The target was a Myb-like domain-containing protein from Talaromyces sect. Islandici, or possibly one domain of it: MAHGSKWTREQHRYIIIMKLGTNYLWREIADRFREKFPKTTVNGKDCESKFNKELKFGAERFWVEDFKRDGTIPEGDDAGRIIGLLVLWLGELPLENREL

The starting binder was a nanobody, numbered here sequentially along its chain: QVQLVESGGGVVQPGRSLRLSCAASGSTFTIYNVGWYRQAPGKQRELVASIIVKRGTKNYADSVKGRFTISRDNSKNTMYLQMNSLKPEDTAVYYCYAYAKVYPPGGPDIKDLYWGQGTQVTVSS

In silico complex, binder last:
């Protein structure tokens, strides 16, 4: 997938989860993004821009922050889905890189 | 530290049921969220079911809705996954997890994710 075309919901969630749930720098997030989503050319600047211009204002950003604080998950399928992905994806990472 | 131990896996025929257990133990802890995920060979891990402890709210993957039920016994720090109407595509290693805060003596409280060792479920015709 070329960066400049469309981002999937899963890719958005990956950026949100990696930014809020890890201590990785944007460059490191992009490296892992390309591993997770082959055929993409996303770099650190792309991830940072997408997050700062769009994703940080959405409900899912706040749901992740609420979960980090005390495990709270709002009702609704979308909240359950992003937190489920958070648990799965952070579980794939070294303990020292998780920020919960 | 929180230690999670799964049990109840096995080999069953399609259409049958299994009940998985996950027992939590360790030093003093507060559990925020518990659940199950699974991983079949060559596939990505999939979140199966979870419970938000504070509210008791349960969430399920679409692939298991109506067939699987997650529950928790507060008195025993144990959660369960009742798996009915099992299909070959449910074959996987099932892991429990917990998101919990622990209270180490002389240190700050720690929030982290804890995982079990996994239990194999095989559904074969």
């Amino acid at each position: 997938m070329a960066h400049g075309s469309k981002w999937t919901r899963e890719q958005h969630r990956y950026i949100i989860i990696m930014k809020l749930g890890t201590n990785y720098l944007w460059r490191e997030i992009a490296d892992r993004f390309r591993e997770k989503f082959p055929k993409t050319t996303v770099n650190g600047k792309d991830c940072e821009s997408k997050f700062n211009k769009e994703l940080k204002f959405g409900a899912e950003r706040f749901w992740v922050e609420d979960f980090k604080r005390d495990g709270t998950i709002p009702e609704g399928d979308d909240a359950g889905r992003i937190i489920g992905l958070l648990v799965l994806w952070l579980g794939e990472l070294p303990l020292e890189n998780r920020e919960l | 530290q929180v230690q999670l131990v799964e049990s109840g896996g096995g080999v069953v025929q399609p259409g049958r049921s299994l009940r998985l257990s996950c027992a939590a133990s360790g030093s003093t802890f507060t559990i925020y969220n518990v659940g199950w995920y699974r991983q079949a060979p060559g596939k990505q891990r999939e979140l199966v079911a979870s419970i938000i402890v504070k509210r008791g709210t349960k969430n399920y993957a679409d692939s298991v809705k109506g067939r699987f039920t997650i529950s928790r016994d507060n008195s025993k720090n144990t959660m369960y996954l009742q798996m009915n109407s099992l299909k070959p595509e449910d074959t996987a290693v099932y892991y429990c997890y917990a998101y919990a805060k622990v209270y180490p003596p002389g240190g700050p409280d720690i929030k982290d994710l804890y995982w079990g060792q996994g239990t194999q479920v095989t559904v074969s015709s």

The site ran from a helix bearing the target's F67, K68 and R69, through a loop from D70 to E75, to a helical stretch carrying D77, R81, G84, V87 and L88, with R98 and L100 in a loop beyond. The binder met it with all three CDRs and several framework residues. Every structure and outcome described here was computed, and none was checked by experiment.

Round 1 swapped the binder's Y to L at position 32 in CDR1 and Y to F at position 97 in CDR3. With both in place, the binder was predicted to far outperform the starting design. Y32 had rested against the target's D70 and G71, whereas L32 kept only D70. Y97 had leaned on the target's V87, whereas F97 just grazed F67. Shedding a hydroxyl may have suited those nonpolar neighbors, but the contacts did not explain the gain. Both swaps entered the running best.

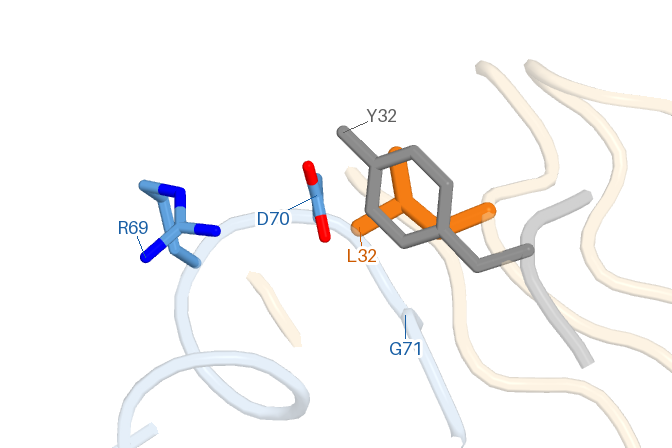
Y to L at position 32 beside the target's R69, D70 and G71, with the old side chain gray, the new one orange and target residues blue. Dashes in these pictures mark polar contacts in a single prediction; the discussion ignores those that don't recur across predictions.

Round 2, L to D at position 113 in CDR3, was predicted to reduce affinity sharply relative to the running best. L113 had nestled against the target's V87 and L100, and the variant had no reliable placement. A carboxylate among such hydrophobic groups would probably give up its water with nothing in return. L113 stayed.

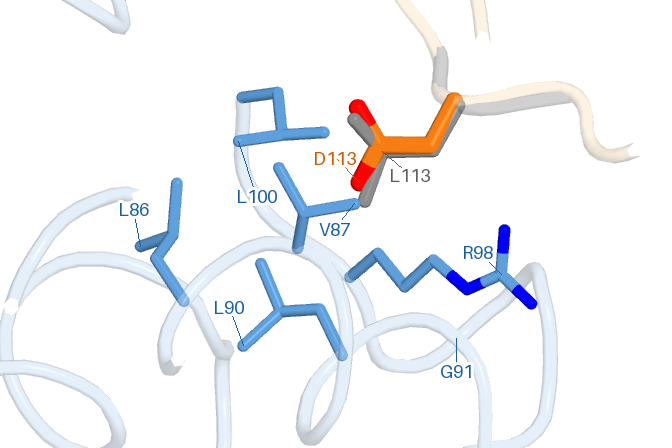
L to D at position 113, overlaid on the earlier design's pose, near the target's V87, L90 and L100.

Round 3 tried K to L at position 111 in CDR3, and predicted recognition deteriorated severely. K111 had hydrogen-bonded to the backbone of the target's K68 while touching L100; with leucine, the complex could not be modelled with confidence. Lysine offers a long carbon chain tipped with a hydrogen-bond donor, and leucine presumably could replace only the greasy part. K111 was retained.

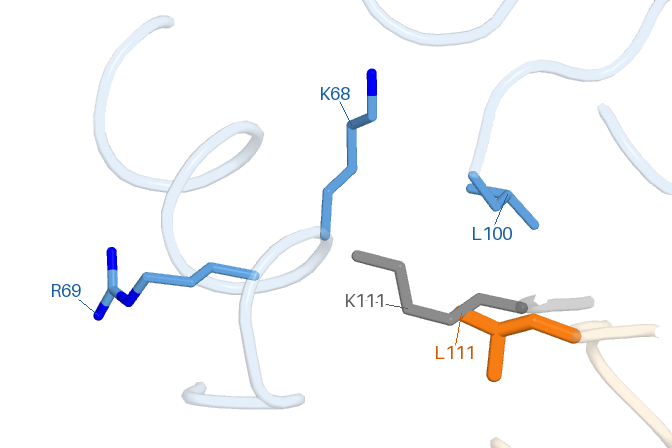
K to L at position 111 near the target's K68, R69 and L100.

Round 4 paired S to R at position 50 in CDR2 with Y to G at position 99 in CDR3, for a large loss in predicted affinity. S50 had only brushed the target's I73, but Y99 had lain against F67, K68, G71 and L100 and hydrogen-bonded to the K68 backbone. No dependable pose emerged. Glycine may have left a cavity, or arginine may have crowded the interface. Neither was kept.

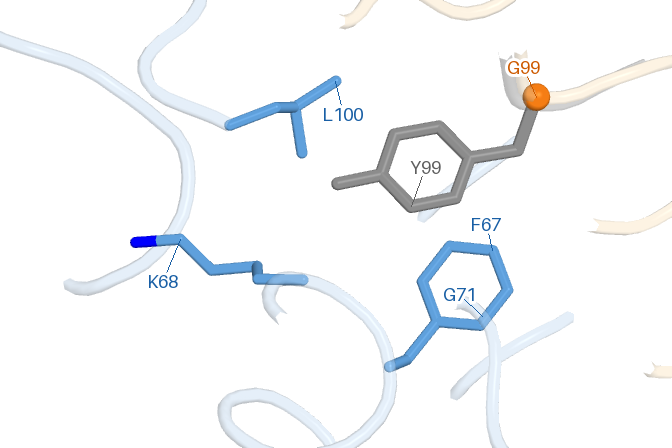
Y to G at position 99, overlaid on the earlier design's pose, with the target's F67, K68, G71 and L100.

In round 5, with I to L at position 52 in CDR2 and Y to D at position 99, predicted affinity was badly compromised. I52 had sat against the target's T72 and I73, and the variant's placement was uncertain. Leucine was a conservative change, so the likelier cause was a short, charged group where the Y99 ring had covered F67 and L100. Both swaps were dropped.

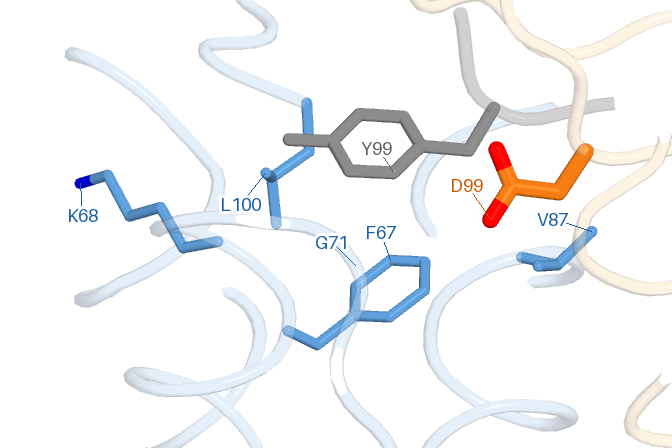
Y to D at position 99 among the target's F67, K68, G71, V87 and L100.

Round 6, K to L at position 58 in CDR2, strengthened predicted binding. Neither residue made a lasting contact with the target, so the contacts offered no explanation, although an indirect effect on the loop was possible. L58 joined the running best.

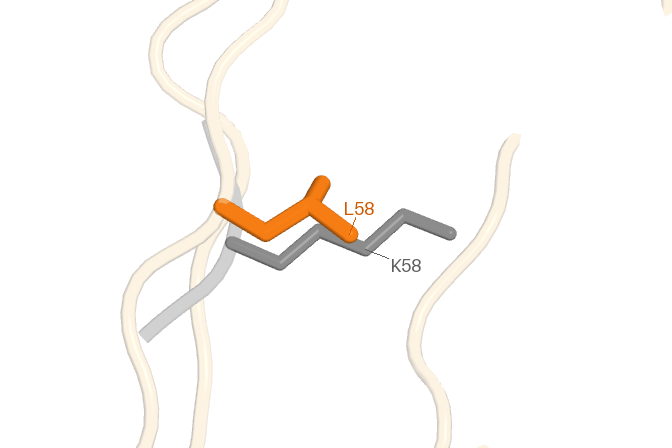
K to L at position 58, with no target residue close enough to be drawn.

Round 7 put in N to F at position 33 in CDR1 and R to K at position 55 in CDR2, and the binder was predicted to fall far short of the running best. N33 had touched the target's F67 and G71 and hydrogen-bonded to the G71 backbone. F33 reached F67, I73, I83 and V87 but lacked that bond, while position 55 merely shifted its glancing contact from T72 to I73. Elsewhere, the binder's K111 gained a hydrogen bond to the R69 backbone but left L100, and I52 left T72. Wider hydrophobic contact apparently did not repay the disruption, and the pair was discarded.

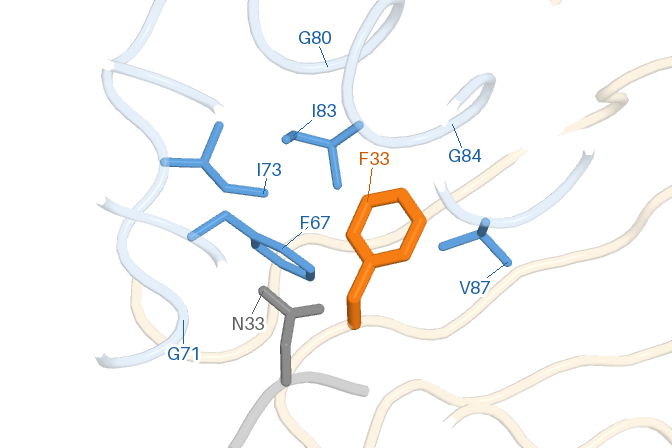
N to F at position 33 with the target's F67, G71, I73, I83 and V87.

In round 8, L to F at position 32 with N to Y at position 33 was expected to lower affinity greatly. F32 added the target's G71 to its contact with D70. Y33 behaved much like F33, reaching F67, I73, I83 and V87 without the G71 hydrogen bond, and the binder's I52 again lost T72. The repetition suggested that a ring at 33 disturbed the fit against the target's loop, though neither round changed that position alone. The running best stood.

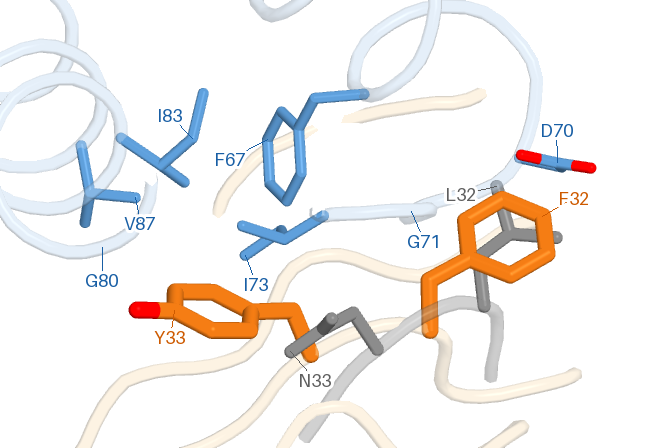
N to Y at position 33 and L to F at position 32 near the target's F67, D70, G71 and I73.

Round 9 made the reverse swap of L to Y at position 32, and predicted recognition declined. Both residues touched the target's D70, so the contacts did not reveal why. This lone swap did show that leucine was preferred here, and suggested that it had supplied some of the gain in round 1. L32 remained.

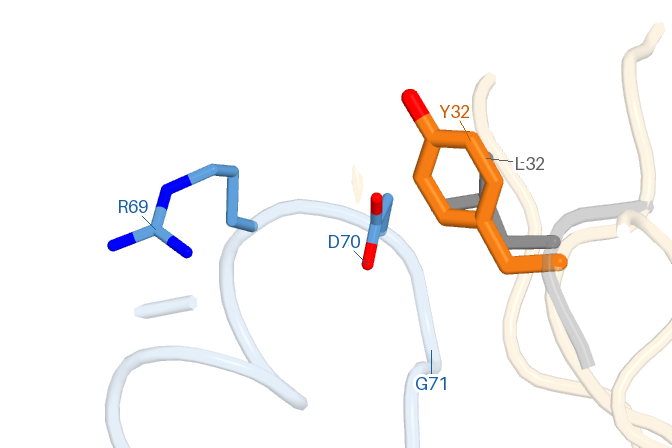
L to Y at position 32 beside the target's R69, D70 and G71.

Round 10 combined K to L at position 111 with L to I at position 113, bringing a steep loss in predicted affinity. No trustworthy pose replaced the old contacts with the target's K68, V87 and L100. Because L111 had done similar harm by itself, little could be learned about isoleucine at 113. Neither swap was adopted.

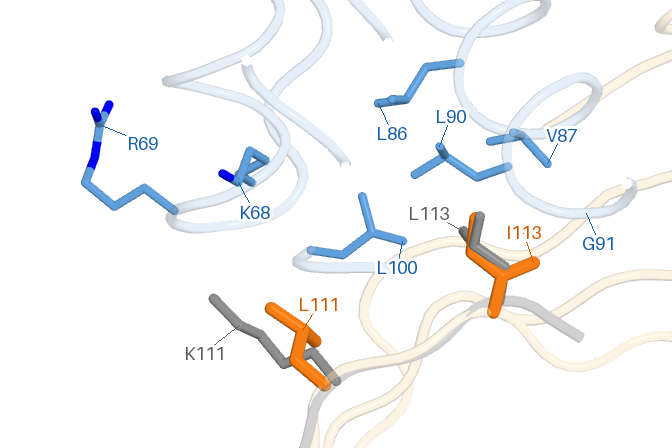
L to I at position 113 and K to L at position 111 near the target's K68, V87 and L100.

In round 11, N to L at position 59 in CDR2 accompanied K to L at position 111, and predicted affinity was heavily impaired. N59 had only skimmed the target's I73, E75 and G80. The pose was again unresolved, and removing K111, with its bond to the K68 backbone, could account for that alone. Both were set aside.

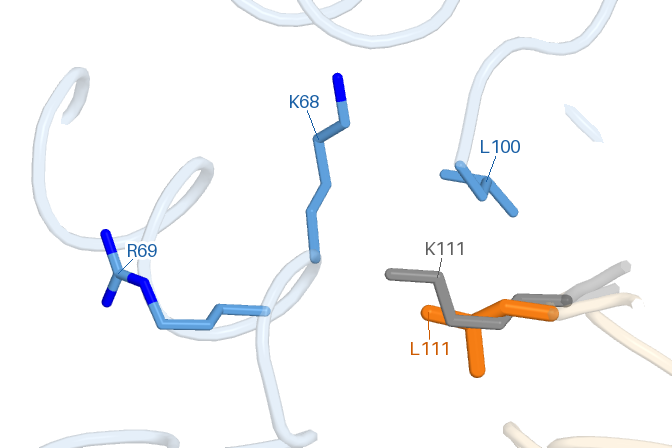
K to L at position 111 alongside the target's K68, R69 and L100.

Round 12, L to H at position 32 with Y to L at position 99, greatly weakened predicted binding. The variant could not be placed reliably. Leucine preserved hydrophobic character at 99 but perhaps lacked the reach and hydroxyl to serve the target's F67, L100 and K68 backbone together. Histidine beside D70 may also have contributed, and neither swap was retained.

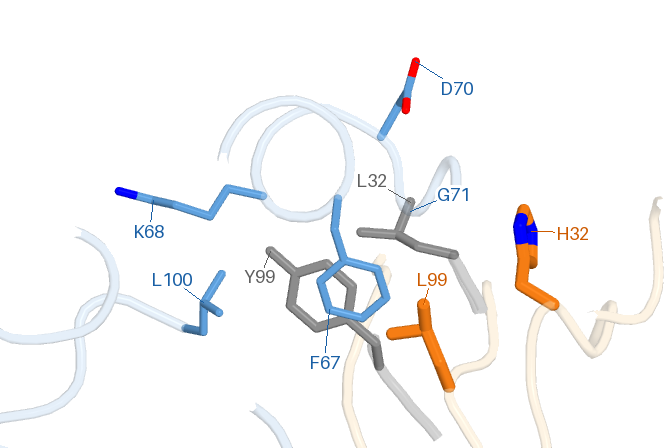
Y to L at position 99 and L to H at position 32 with the target's F67, K68, D70 and L100.

Round 13 introduced I to D at position 52 and N to F at position 59, and the binder was predicted to outperform the running best. D52 kept the contact with the target's T72 and exchanged packing against I73 for a hydrogen bond to its backbone. F59 settled onto D77 and G80, where glycine's lack of a side chain plausibly left room for a ring. The binder's T57 also reached E75, while its framework D62 and K65 formed salt bridges with R81 and D77, respectively. This edge of the interface seemed better seated, though neither swap could be credited separately. Both were carried forward.

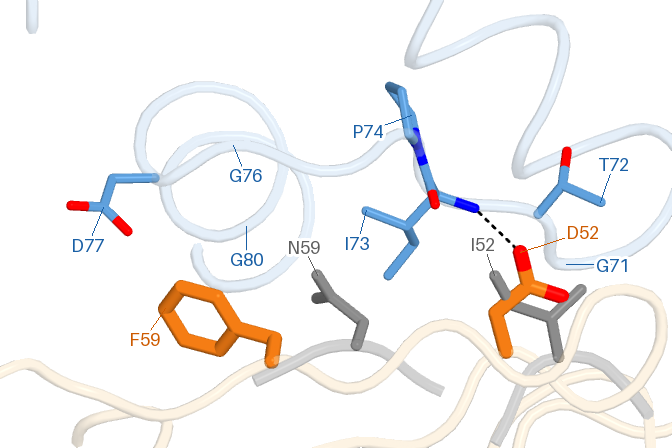
I to D at position 52 and N to F at position 59 near the target's T72, I73, D77 and G80.

In round 14, L to S at position 32 with Y to I at position 99 was predicted to cut affinity drastically. No convincing pose was found. Serine offered less surface to the target's D70, and isoleucine, like the earlier replacements at 99, probably could not span from F67 to L100 or bond to the K68 backbone. The running best was unchanged.

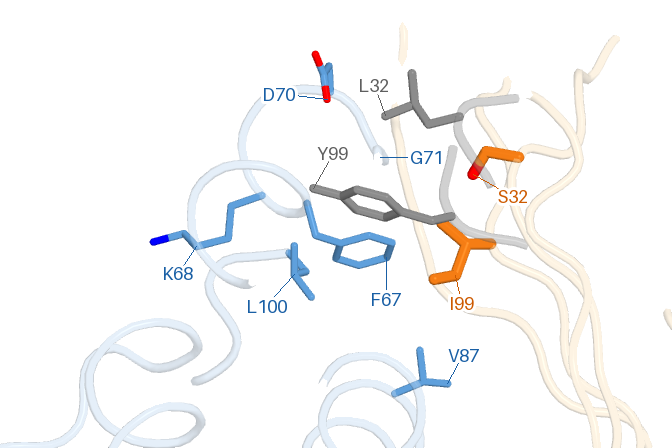
Y to I at position 99 and L to S at position 32 with the target's F67, K68, D70 and L100.

Round 15 tried F to Q at position 59 with D to Y at position 112 in CDR3, and predicted recognition worsened greatly. Q59 touched the target's I73 instead of D77 and G80, while Y112 traded a salt bridge with R98 for contact with L95. The binder's K54, T57 and D62 also lost their contacts with T72, E75 and R81, respectively. Two separate parts of the interface appeared to loosen, so either swap could have been responsible. F59 and D112 stayed.

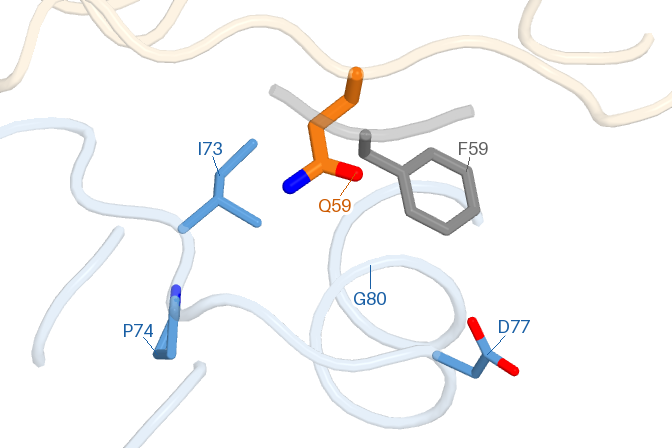
F to Q at position 59 near the target's I73, P74, D77 and G80.

Round 16 joined L to D at position 32 with N to L at position 33, for a large drop in predicted affinity. The complex was left without a credible pose. D32 might have been repelled by the target's D70, and leucine's side chain could not replace the hydrogen bond from N33 to the G71 backbone. Neither was kept.

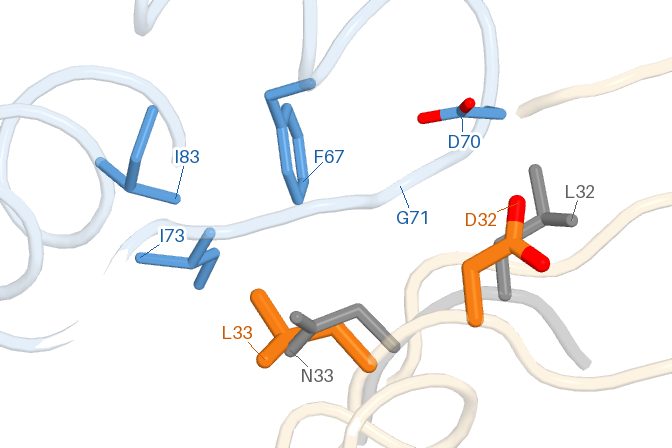
N to L at position 33 and L to D at position 32 near the target's F67, D70 and G71.

The best design overall came from round 13 and carried L32, D52, L58, F59 and F97. It was predicted to bind far better than the start, with a confidently modelled interface in which F97 now rested on the target's V87. Its sequence was: QVQLVESGGGVVQPGRSLRLSCAASGSTFTILNVGWYRQAPGKQRELVASIDVKRGTLFYADSVKGRFTISRDNSKNTMYLQMNSLKPEDTAVYYCFAYAKVYPPGGPDIKDLYWGQGTQVTVSS

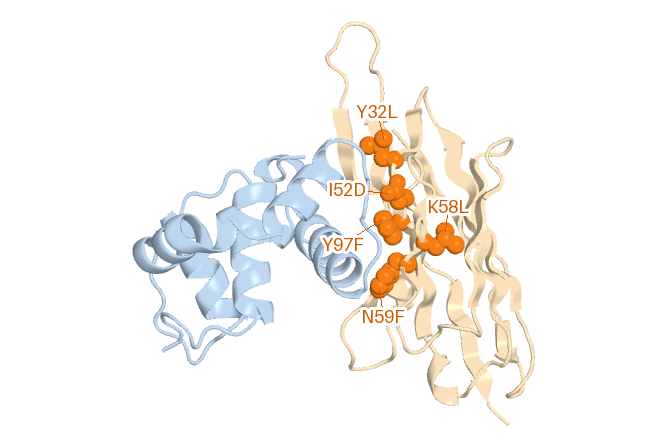
The whole final complex, with the target pale blue, the binder pale orange and side chains that differ from the start as orange spheres.

Against this target, the predictions favored a hydrophobic center bordered by hydrogen bonds to exposed backbone. The target's V87 and L100 suited leucine at binder position 113, with F97 and W115 also covering V87. The backbone from K68 to I73 suited polar partners: lysine at 111, a compact asparagine at 33, aspartate at 52, and tyrosine at 99, whose ring also covered F67. At the margins, the favored design placed leucine at 32 beside the target's D70, a ring at 59 over G80, and complementary charges opposite D77, R81 and R98, with leucine at 58 helping for no evident reason.

The clearest things to avoid, each tested alone, were aspartate at 113, leucine at 111 and, less severely, tyrosine at 32. Smaller residues at 99 and bulkier, more hydrophobic ones at 33 also fared poorly every time, though always alongside another swap. Added hydrophobic contact was not favored where it came at the cost of a hydrogen bond to the target's backbone.